User: A loop phenylalanine sits in the site this antibody Fv faces on its target, ADP-ribose pyrophosphatase from Methanocella.

Target: MAVRFIVGCGAIVVGKDKKMLMVRQMVGYWAGRWIFPGGKLEMGETLEAAARREVLEETGCRFETVRQIGAYVSYDPDTTFEKQVVLVYYLGNYSGGTLVVGEGVIDSGWFSVDEIEAMAAKGEVPAILLKVMKDALYDQ

Starting Fv: VH: QVQLVQSGAEVKKPGASVKVSCKAFGYTFTKYIIHWVRQAPGQGLEWVGWISPDRGSTKYAQKFQGRVTMTRDTSISTAYMELSRLRSDDTAVYYCARTYDDDGSGLLLVWGQGTMVTVSS VL: DIQMTQSPSSVSASVGDRVTIACRASQDIGMNLNWYQQRPGKAPQLLIYAAFALHSGVPSRFSGSGSGTDFTLTINSLQPEDFATYYCQQSFKTPLTFGGGTKLEIK

Predicted complex (target, then binder):
């Protein structure tokens, strides 16, 4: 079986001044781009537990879940990775922890919606994540 | 520490085959893709292919398709690359390299020491 | 296949000099561009990934920049241990492809 399906779980974590927690991906298709924290579902985890674990590992931050935003597909048949990723995102409110640059990322920070939109216009944030952000904020 | 240790140098005649081994230490062998990259004397780096030790799946560069076979033995944490119908222009140092993460990314973090394969008549 | 064109093929420089190495991809690779350093008789070692991120333990005199198709490695204040061959490499698509290398020699 040459094709892999991977479930990625992450969160839009809203903090002070309605800024959102982001990380700069170290490796993979989006290497060097800013994304919402998240990573692979592990055997025996719930989707929400995976999102909490990855946010904590990558950023040092914890959150209280507001809701699941939705599920999204990320696939490019021309990539070196030959995998399809199902992305599940949660909306959460920051509940503690000191921001760090954690495992598997090269940077982390808090960004306003306007900053994220400007970054996406420059290609620094993948376009699918703008859709996730808008679904979190506008499509209750 | 995380380390890849390769088998020793080989001298072969044209038309023969060679099998290079790459033994992994210090990490869970099945979690990471192994790439093979070669370097002819005085030349640059050329990708040969990769193997997923977990599934045994492979991908080869088109120029090696039909002549290269990559395998692994998970019980001894070892990857192998076999190149058949050797030609003099297959003379190179062959490296195995492990990825940074388990996705088959092309970021080659840990390199073996290299195995010189000399093909001469 | 994505062609990687690296220039110059060699540079002769002195300790303390600033050196710039260029790498061009034949198509947009985003930031999937890595730099490796190879000393004579040794395997390549990761230097920079994601176009500009320094691998752990790499001195800050190394920097990378670029996105899309045009990339640059810069070494500020060259040191004796920096005399090596440098390769760019795209990690966007298989087959993985490398630039032709830039040999940095002491003047």
């Amino acid at each position: 079986m040459a094709v892999r399906f991977i479930v990625g779980c992450g969160a839009i974590v809203v903090g002070k001044d309605k800024k959102m927690l982001m990380v700069r991906q170290m490796v993979g298709y989006w290497a060097g781009r800013w994304i919402f924290p998240g990573g692979k579902l592990e055997m025996g985890e719930t989707l929400e537990a995976a999102a909490r674990r990855e946010v904590l590992e990558e950023t040092g931050c914890r959150f209280e879940t507001v809701r699941q935003i939705g599920a999204y597909v990320s696939y490019d048949p021309d990539t070196t990775f030959e995998k399809q990723v199902v992305l599940v995102y949660y909306l959460g409110n920051y509940s503690g922890g000191t921001l760090v640059v954690g495992e598997g990322v090269i940077d982390s920070g808090w960004f306003s919606v306007d900053e994220i939109e400007a970054m996406a216009a420059k290609g620094e944030v993948p376009a699918i994540l703008l859709k996730v952000m808008k679904d979190a904020l506008y499509d209750q | 520490q995380v380390q890849l240790v390769q088998s020793g140098a080989e001298v072969k005649k044209p038309g023969a085959s060679v099998k290079v081994s790459c033994k992994a230490f210090g990490y869970t062998f099945t979690k990471y893709i192994i790439h093979w990259v070669r370097q002819a004397p005085g030349q640059g780096l050329e990708w040969v292919g990769w193997i997923s030790p977990d599934r045994g799946s492979t991908k080869y560069a088109q120029k090696f398709q039909g002549r290269v076979t990559m395998t692994r033995d998970t019980s001894i944490s070892t990857a192998y690359m076999e190149l058949s119908r050797l030609r003099s222009d297959d003379t190179a140092v062959y490296y195995c390299a492990r990825t940074y993460d388990d996705d088959g990314s092309g970021l080659l973090l840990v390199w073996g020491q290299g195995t010189m394969v000399t093909v001469s008549s | 296949d994505i062609q990687m064109t690296q220039s110059p093929s060699s540079v002769s420089a002195s300790v303390g000099d600033r050196v710039t190495i260029a790498c061009r991809a034949s198509q947009d690779i985003g930031m999937n561009l890595n730099w490796y350093q190879q000393r004579p008789g040794k395997a390549p070692q990761l230097l920079i990934y994601a176009a500009f991120a320094l691998h752990s333990g790499v001195p800050s005199r190394f920097s990378g920049s670029g996105s899309g198709t045009d990339f640059t490695l810069t070494i500020n204040s060259l040191q004796p241990e920096d005399f090596a061959t440098y390769y760019c490499q795209q990690s966007f698509k298989t087959p993985l492809t490398f630039g032709g290398g830039t040999k940095l020699e002491i003047k």

How should I read the comparisons?

Expert: Every structure and binding effect here is predicted, not measured. Each round is compared with the baseline, the best design so far. H: and L: mark the heavy and light chains, numbered sequentially; target residues have no prefix.

User: What happens with L:phenylalanine 52 to aspartate plus L:alanine 53 to leucine, in CDR-L2?

Expert: Predicted binding is weaker, so the start remains the baseline. Originally, L:Phe52 rests against Arg24 and L:Ala53 against Ile106, both on target strands. The variant cannot be placed reliably, so its contacts offer no explanation.

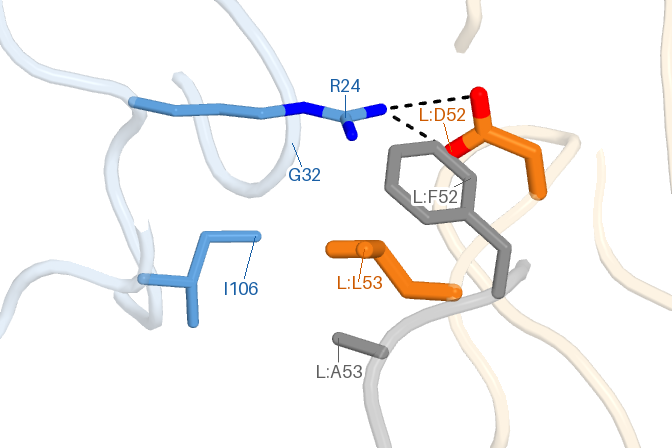
L:phenylalanine 52 to aspartate and L:alanine 53 to leucine, with old side chains gray, new ones orange, and target Arg24, Gly32 and Ile106 blue. Dashes in these pictures mark polar contacts in a single prediction; the text follows the consensus of the predictions, so the two can differ.

User: And H:aspartate 101 to asparagine, in CDR-H3?

Expert: Predicted binding is essentially unchanged, and the baseline stays. The aspartate lies against Val27, which the asparagine only grazes. The charge seems to matter little beside this nonpolar residue.

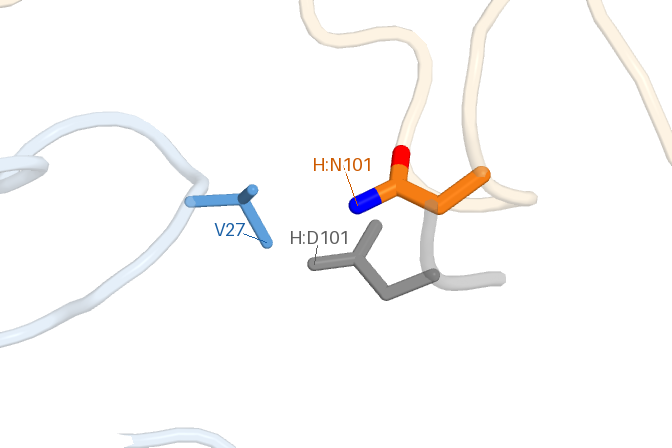
H:aspartate 101 to asparagine, beside Val27.

User: What about H:aspartate 103 to asparagine, in the same loop?

Expert: Computed binding holds about level, so the aspartate stays. Its salt bridges to Lys40 and Lys83 give way to a backbone hydrogen bond with Lys83. H:Ser105 leaves Phe81, while H:Ile33 and H:Trp50 gain contact with Thr80, possibly offsetting the losses.

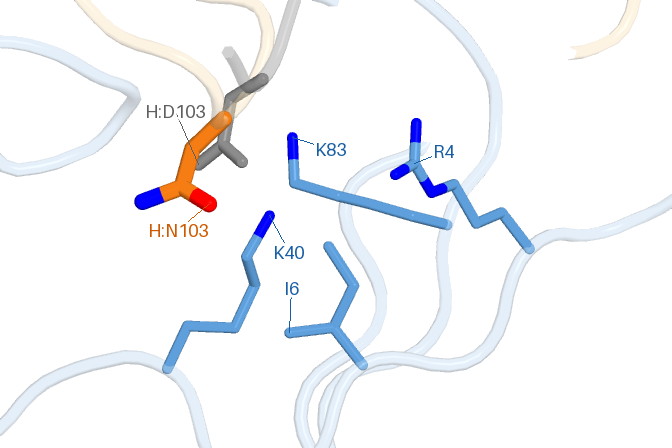
H:aspartate 103 to asparagine, with Lys40 and Lys83.

User: How does L:glycine 30 to tyrosine fare in CDR-L1?

Expert: It is computed to be favorable and enters the baseline. Glycine hardly reaches Arg33, whereas tyrosine lies against both Arg33 and Gly123. The ring probably covers surface that glycine leaves open. The H:Asp102 backbone also gains a hydrogen bond to Lys83.

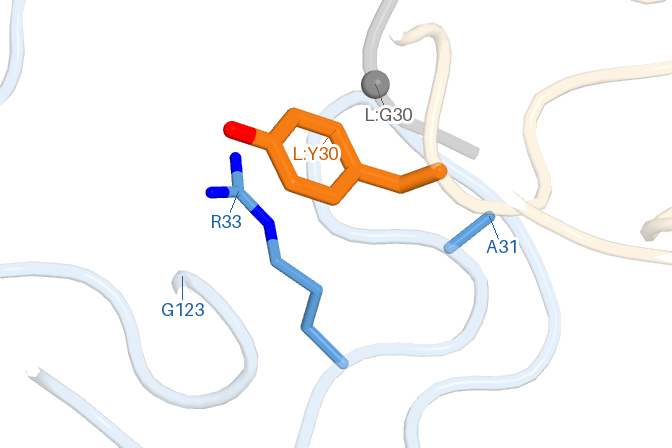
L:glycine 30 to tyrosine, near Arg33 and Gly123.

User: Next door, what does L:methionine 31 to tyrosine do?

Expert: Computed binding goes up, and the substitution is kept. Tyrosine preserves methionine's contact with Gly32 and adds Arg33. Aromatic rings pack well against arginine, which may outweigh the backbone hydrogen bonds lost between H:Asp102 and Lys83 and between L:Thr94 and Asp78.

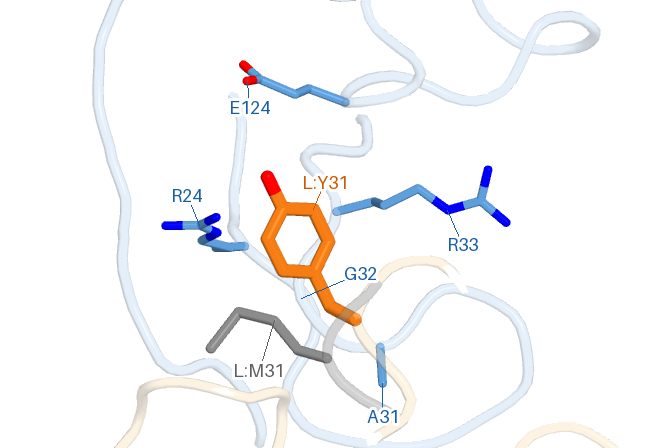
L:methionine 31 to tyrosine, with Gly32 and Arg33.

User: What if that position changes again, L:tyrosine 31 to histidine?

Expert: Predicted binding is much weaker, so tyrosine stays. Histidine still meets Gly32 but loses Arg33, and L:Ala53 comes away from Ile106. Both methionine and histidine miss Arg33, suggesting that reaching it is tyrosine's advantage.

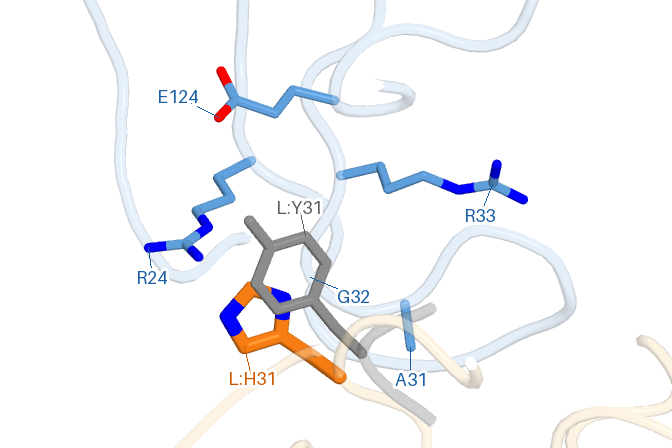
L:tyrosine 31 to histidine, with Gly32 and Arg33.

User: How about L:tyrosine 49 to tryptophan in the framework, with L:leucine 96 to aspartate in CDR-L3?

Expert: The pair is strongly disfavored by the calculation and is dropped. Tryptophan touches Met26 and Ile106, as tyrosine does. Leucine's faint contact with Thr80 disappears, and the aspartate finds no lasting target partner. H:Trp50 loses its hydrogen bond to Thr80, L:Thr94 its packing there, and L:Ala53 its contact with Ile106. Extra bulk or an unpaired charge could be responsible, but this round cannot separate them.

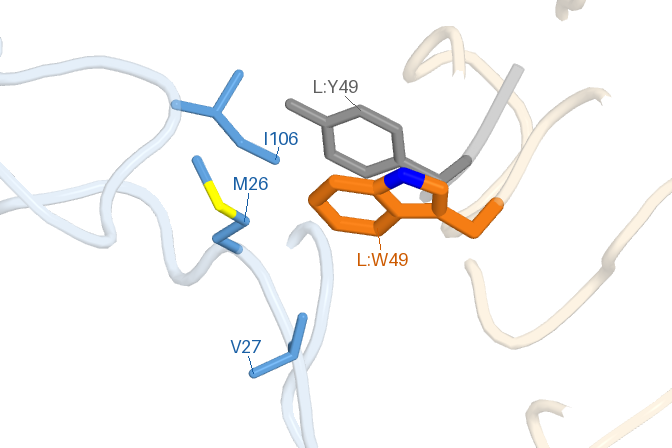
L:tyrosine 49 to tryptophan, near Met26, Val27 and Ile106.

User: What comes of H:serine 105 to tyrosine in CDR-H3, with L:alanine 50 to serine in CDR-L2?

Expert: Predicted binding is roughly unchanged, and neither is carried forward. Both original residues only brush the target. The tyrosine lies along Val27, Gly28 and Tyr29 and hydrogen-bonds to the Gly28 backbone, while the serine bonds to the Met26 backbone.

Other contacts form too, but H:Ile33 leaves Phe81, H:Tyr100 leaves Met26, and H:Trp50 loses its bond to Thr80. The gains and losses appear to cancel.

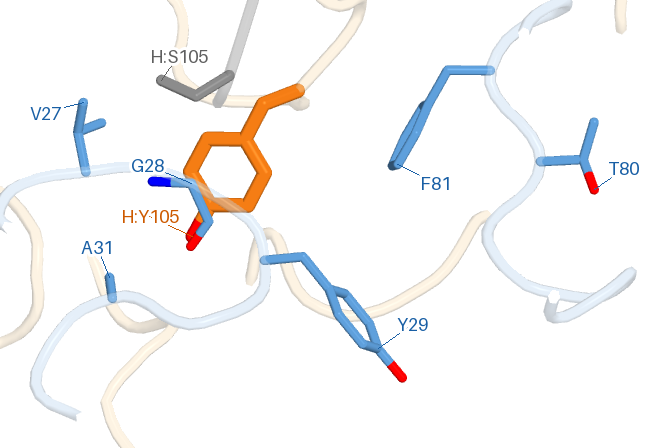
H:serine 105 to tyrosine, with Val27, Gly28 and Tyr29.

User: In CDR-H2, what about H:tryptophan 50 to isoleucine with H:serine 52 to aspartate?

Expert: Predicted binding is improved, and both join the baseline. Isoleucine gives up tryptophan's hydrogen bond to the Thr80 backbone but fits against Thr80 and Phe81. Where serine has no stable contact, aspartate forms a salt bridge with Arg4 and touches Phe81.

H:Ser57 also reaches Phe81, and the H:Gly104 backbone bonds to Thr80. Charge pairing and a closer fit around the phenylalanine are both plausible causes, though neither substitution is tested alone.

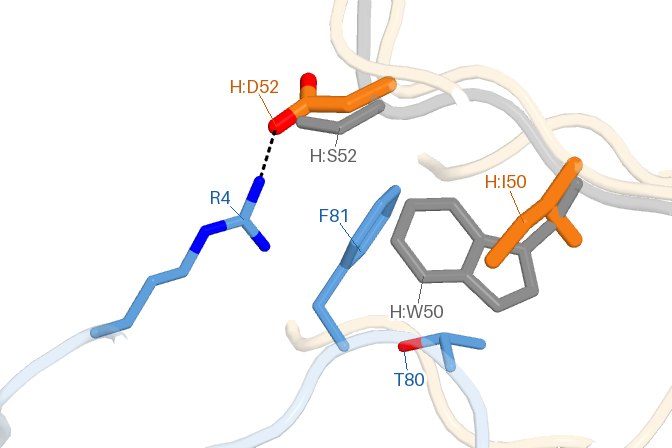
H:tryptophan 50 to isoleucine and H:serine 52 to aspartate, with Arg4, Thr80 and Phe81.

User: And L:tyrosine 30 to glycine together with L:alanine 53 to serine?

Expert: Computed binding goes down, so the baseline stands. Glycine gives up most of the contact with Arg33, while serine meets Ile106 as alanine does. Losing the ring is the likelier cause, given the earlier round at L:30 alone, although serine may contribute.

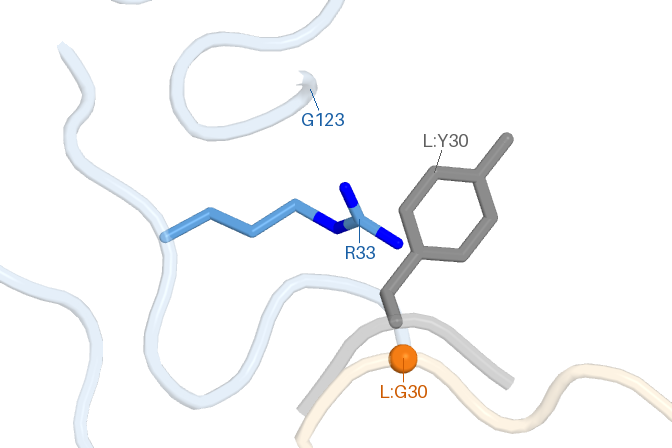
L:tyrosine 30 to glycine, near Arg33 and Gly123.

User: What does L:phenylalanine 52 to tryptophan do?

Expert: It is computed to be unfavorable, and phenylalanine stays. Either ring contacts Arg24 and Ile106, and L:Thr94 even gains a hydrogen bond to Asp78. The contacts do not account for this result.

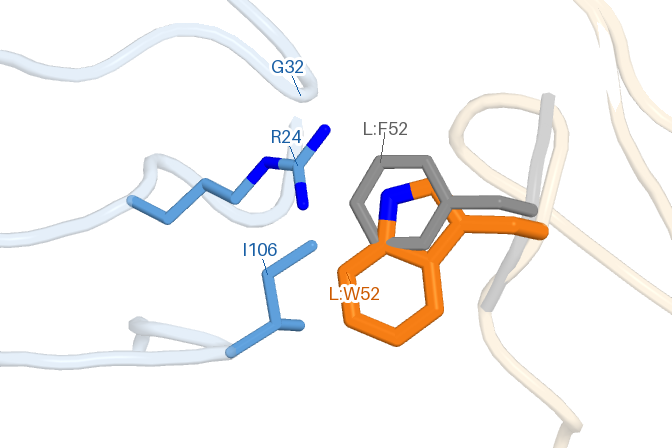
L:phenylalanine 52 to tryptophan, with Arg24 and Ile106.

User: How does L:tyrosine 49 to glutamate fare?

Expert: Predicted binding is sharply reduced, so it is not kept. Glutamate retains Met26 but loses Ile106, and a new contact between H:Leu107 and Val27 does not compensate. A charged carboxylate is probably a poor replacement for a ring against these two nonpolar side chains.

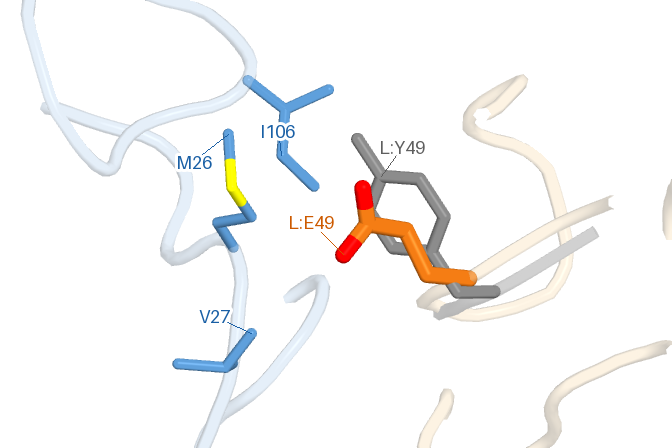
L:tyrosine 49 to glutamate, near Met26, Val27 and Ile106.

User: What about H:aspartate 101 to leucine combined with L:tyrosine 49 to tryptophan?

Expert: Computed binding goes down steeply, and neither is retained. In the baseline, H:Asp101 meets Val27 while L:Tyr49 spans Met26 and Ile106. The variant has no dependable modelled arrangement to compare. Both rounds containing L:Trp49 fare badly, which casts suspicion on it, but each includes a second substitution.

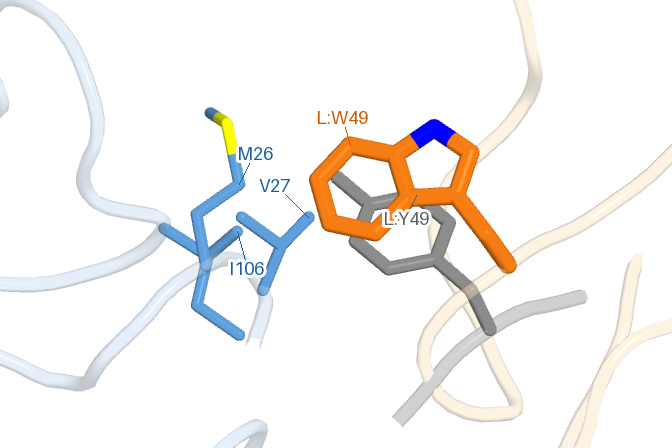
L:tyrosine 49 to tryptophan, with Met26, Val27 and Ile106.

User: And H:arginine 55 to glutamate, in CDR-H2?

Expert: Predicted binding is stronger, making this the new baseline. The binder's arginine lies against Arg4, bringing two positive charges together. Glutamate forms a salt bridge there instead, so repulsion likely turns into attraction. L:Thr94 also gains a hydrogen bond to Asp78.

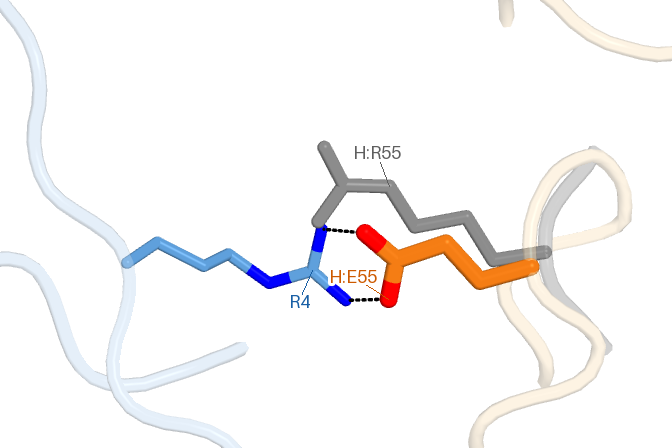
H:arginine 55 to glutamate, beside Arg4.

User: Which design ranks highest overall?

Expert: The one carrying L:Tyr30, L:Tyr31, H:Ile50, H:Asp52 and H:Glu55. Its predicted binding is much stronger than the start's, and its interface is modelled with confidence.

Final Fv: VH: QVQLVQSGAEVKKPGASVKVSCKAFGYTFTKYIIHWVRQAPGQGLEWVGIIDPDEGSTKYAQKFQGRVTMTRDTSISTAYMELSRLRSDDTAVYYCARTYDDDGSGLLLVWGQGTMVTVSS VL: DIQMTQSPSSVSASVGDRVTIACRASQDIYYNLNWYQQRPGKAPQLLIYAAFALHSGVPSRFSGSGSGTDFTLTINSLQPEDFATYYCQQSFKTPLTFGGGTKLEIK

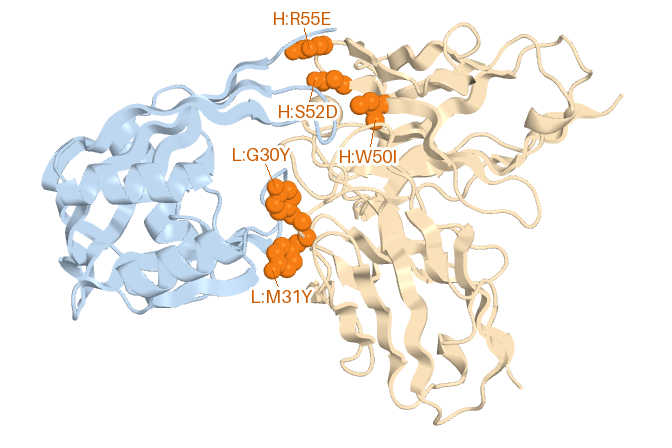
The whole final complex, with the target pale blue, the binder pale orange, and side chains that differ from the start as orange spheres.

User: So what does this target want from a binder?

Expert: On the light chain, the predictions favor particular aromatic rings: tyrosines at L:30 and L:31 against Arg33, L:Tyr49 across Met26 and Ile106, and L:Phe52 against Arg24 and Ile106.

On the heavy chain, they favor acidic side chains facing Arg4: H:Glu55, and H:Asp52 in combination with nonpolar H:Ile50 against Thr80 and Phe81. Charge seems less important at H:101 and H:103, where asparagine does about as well, and extra contacts from H:105 and L:50 bring no net gain.

The predictions argue against arginine at H:55, glycine at L:30, histidine or methionine at L:31, and glutamate at L:49. They give no support to simply enlarging a ring: tryptophan is disfavored at L:52 and suspect at L:49.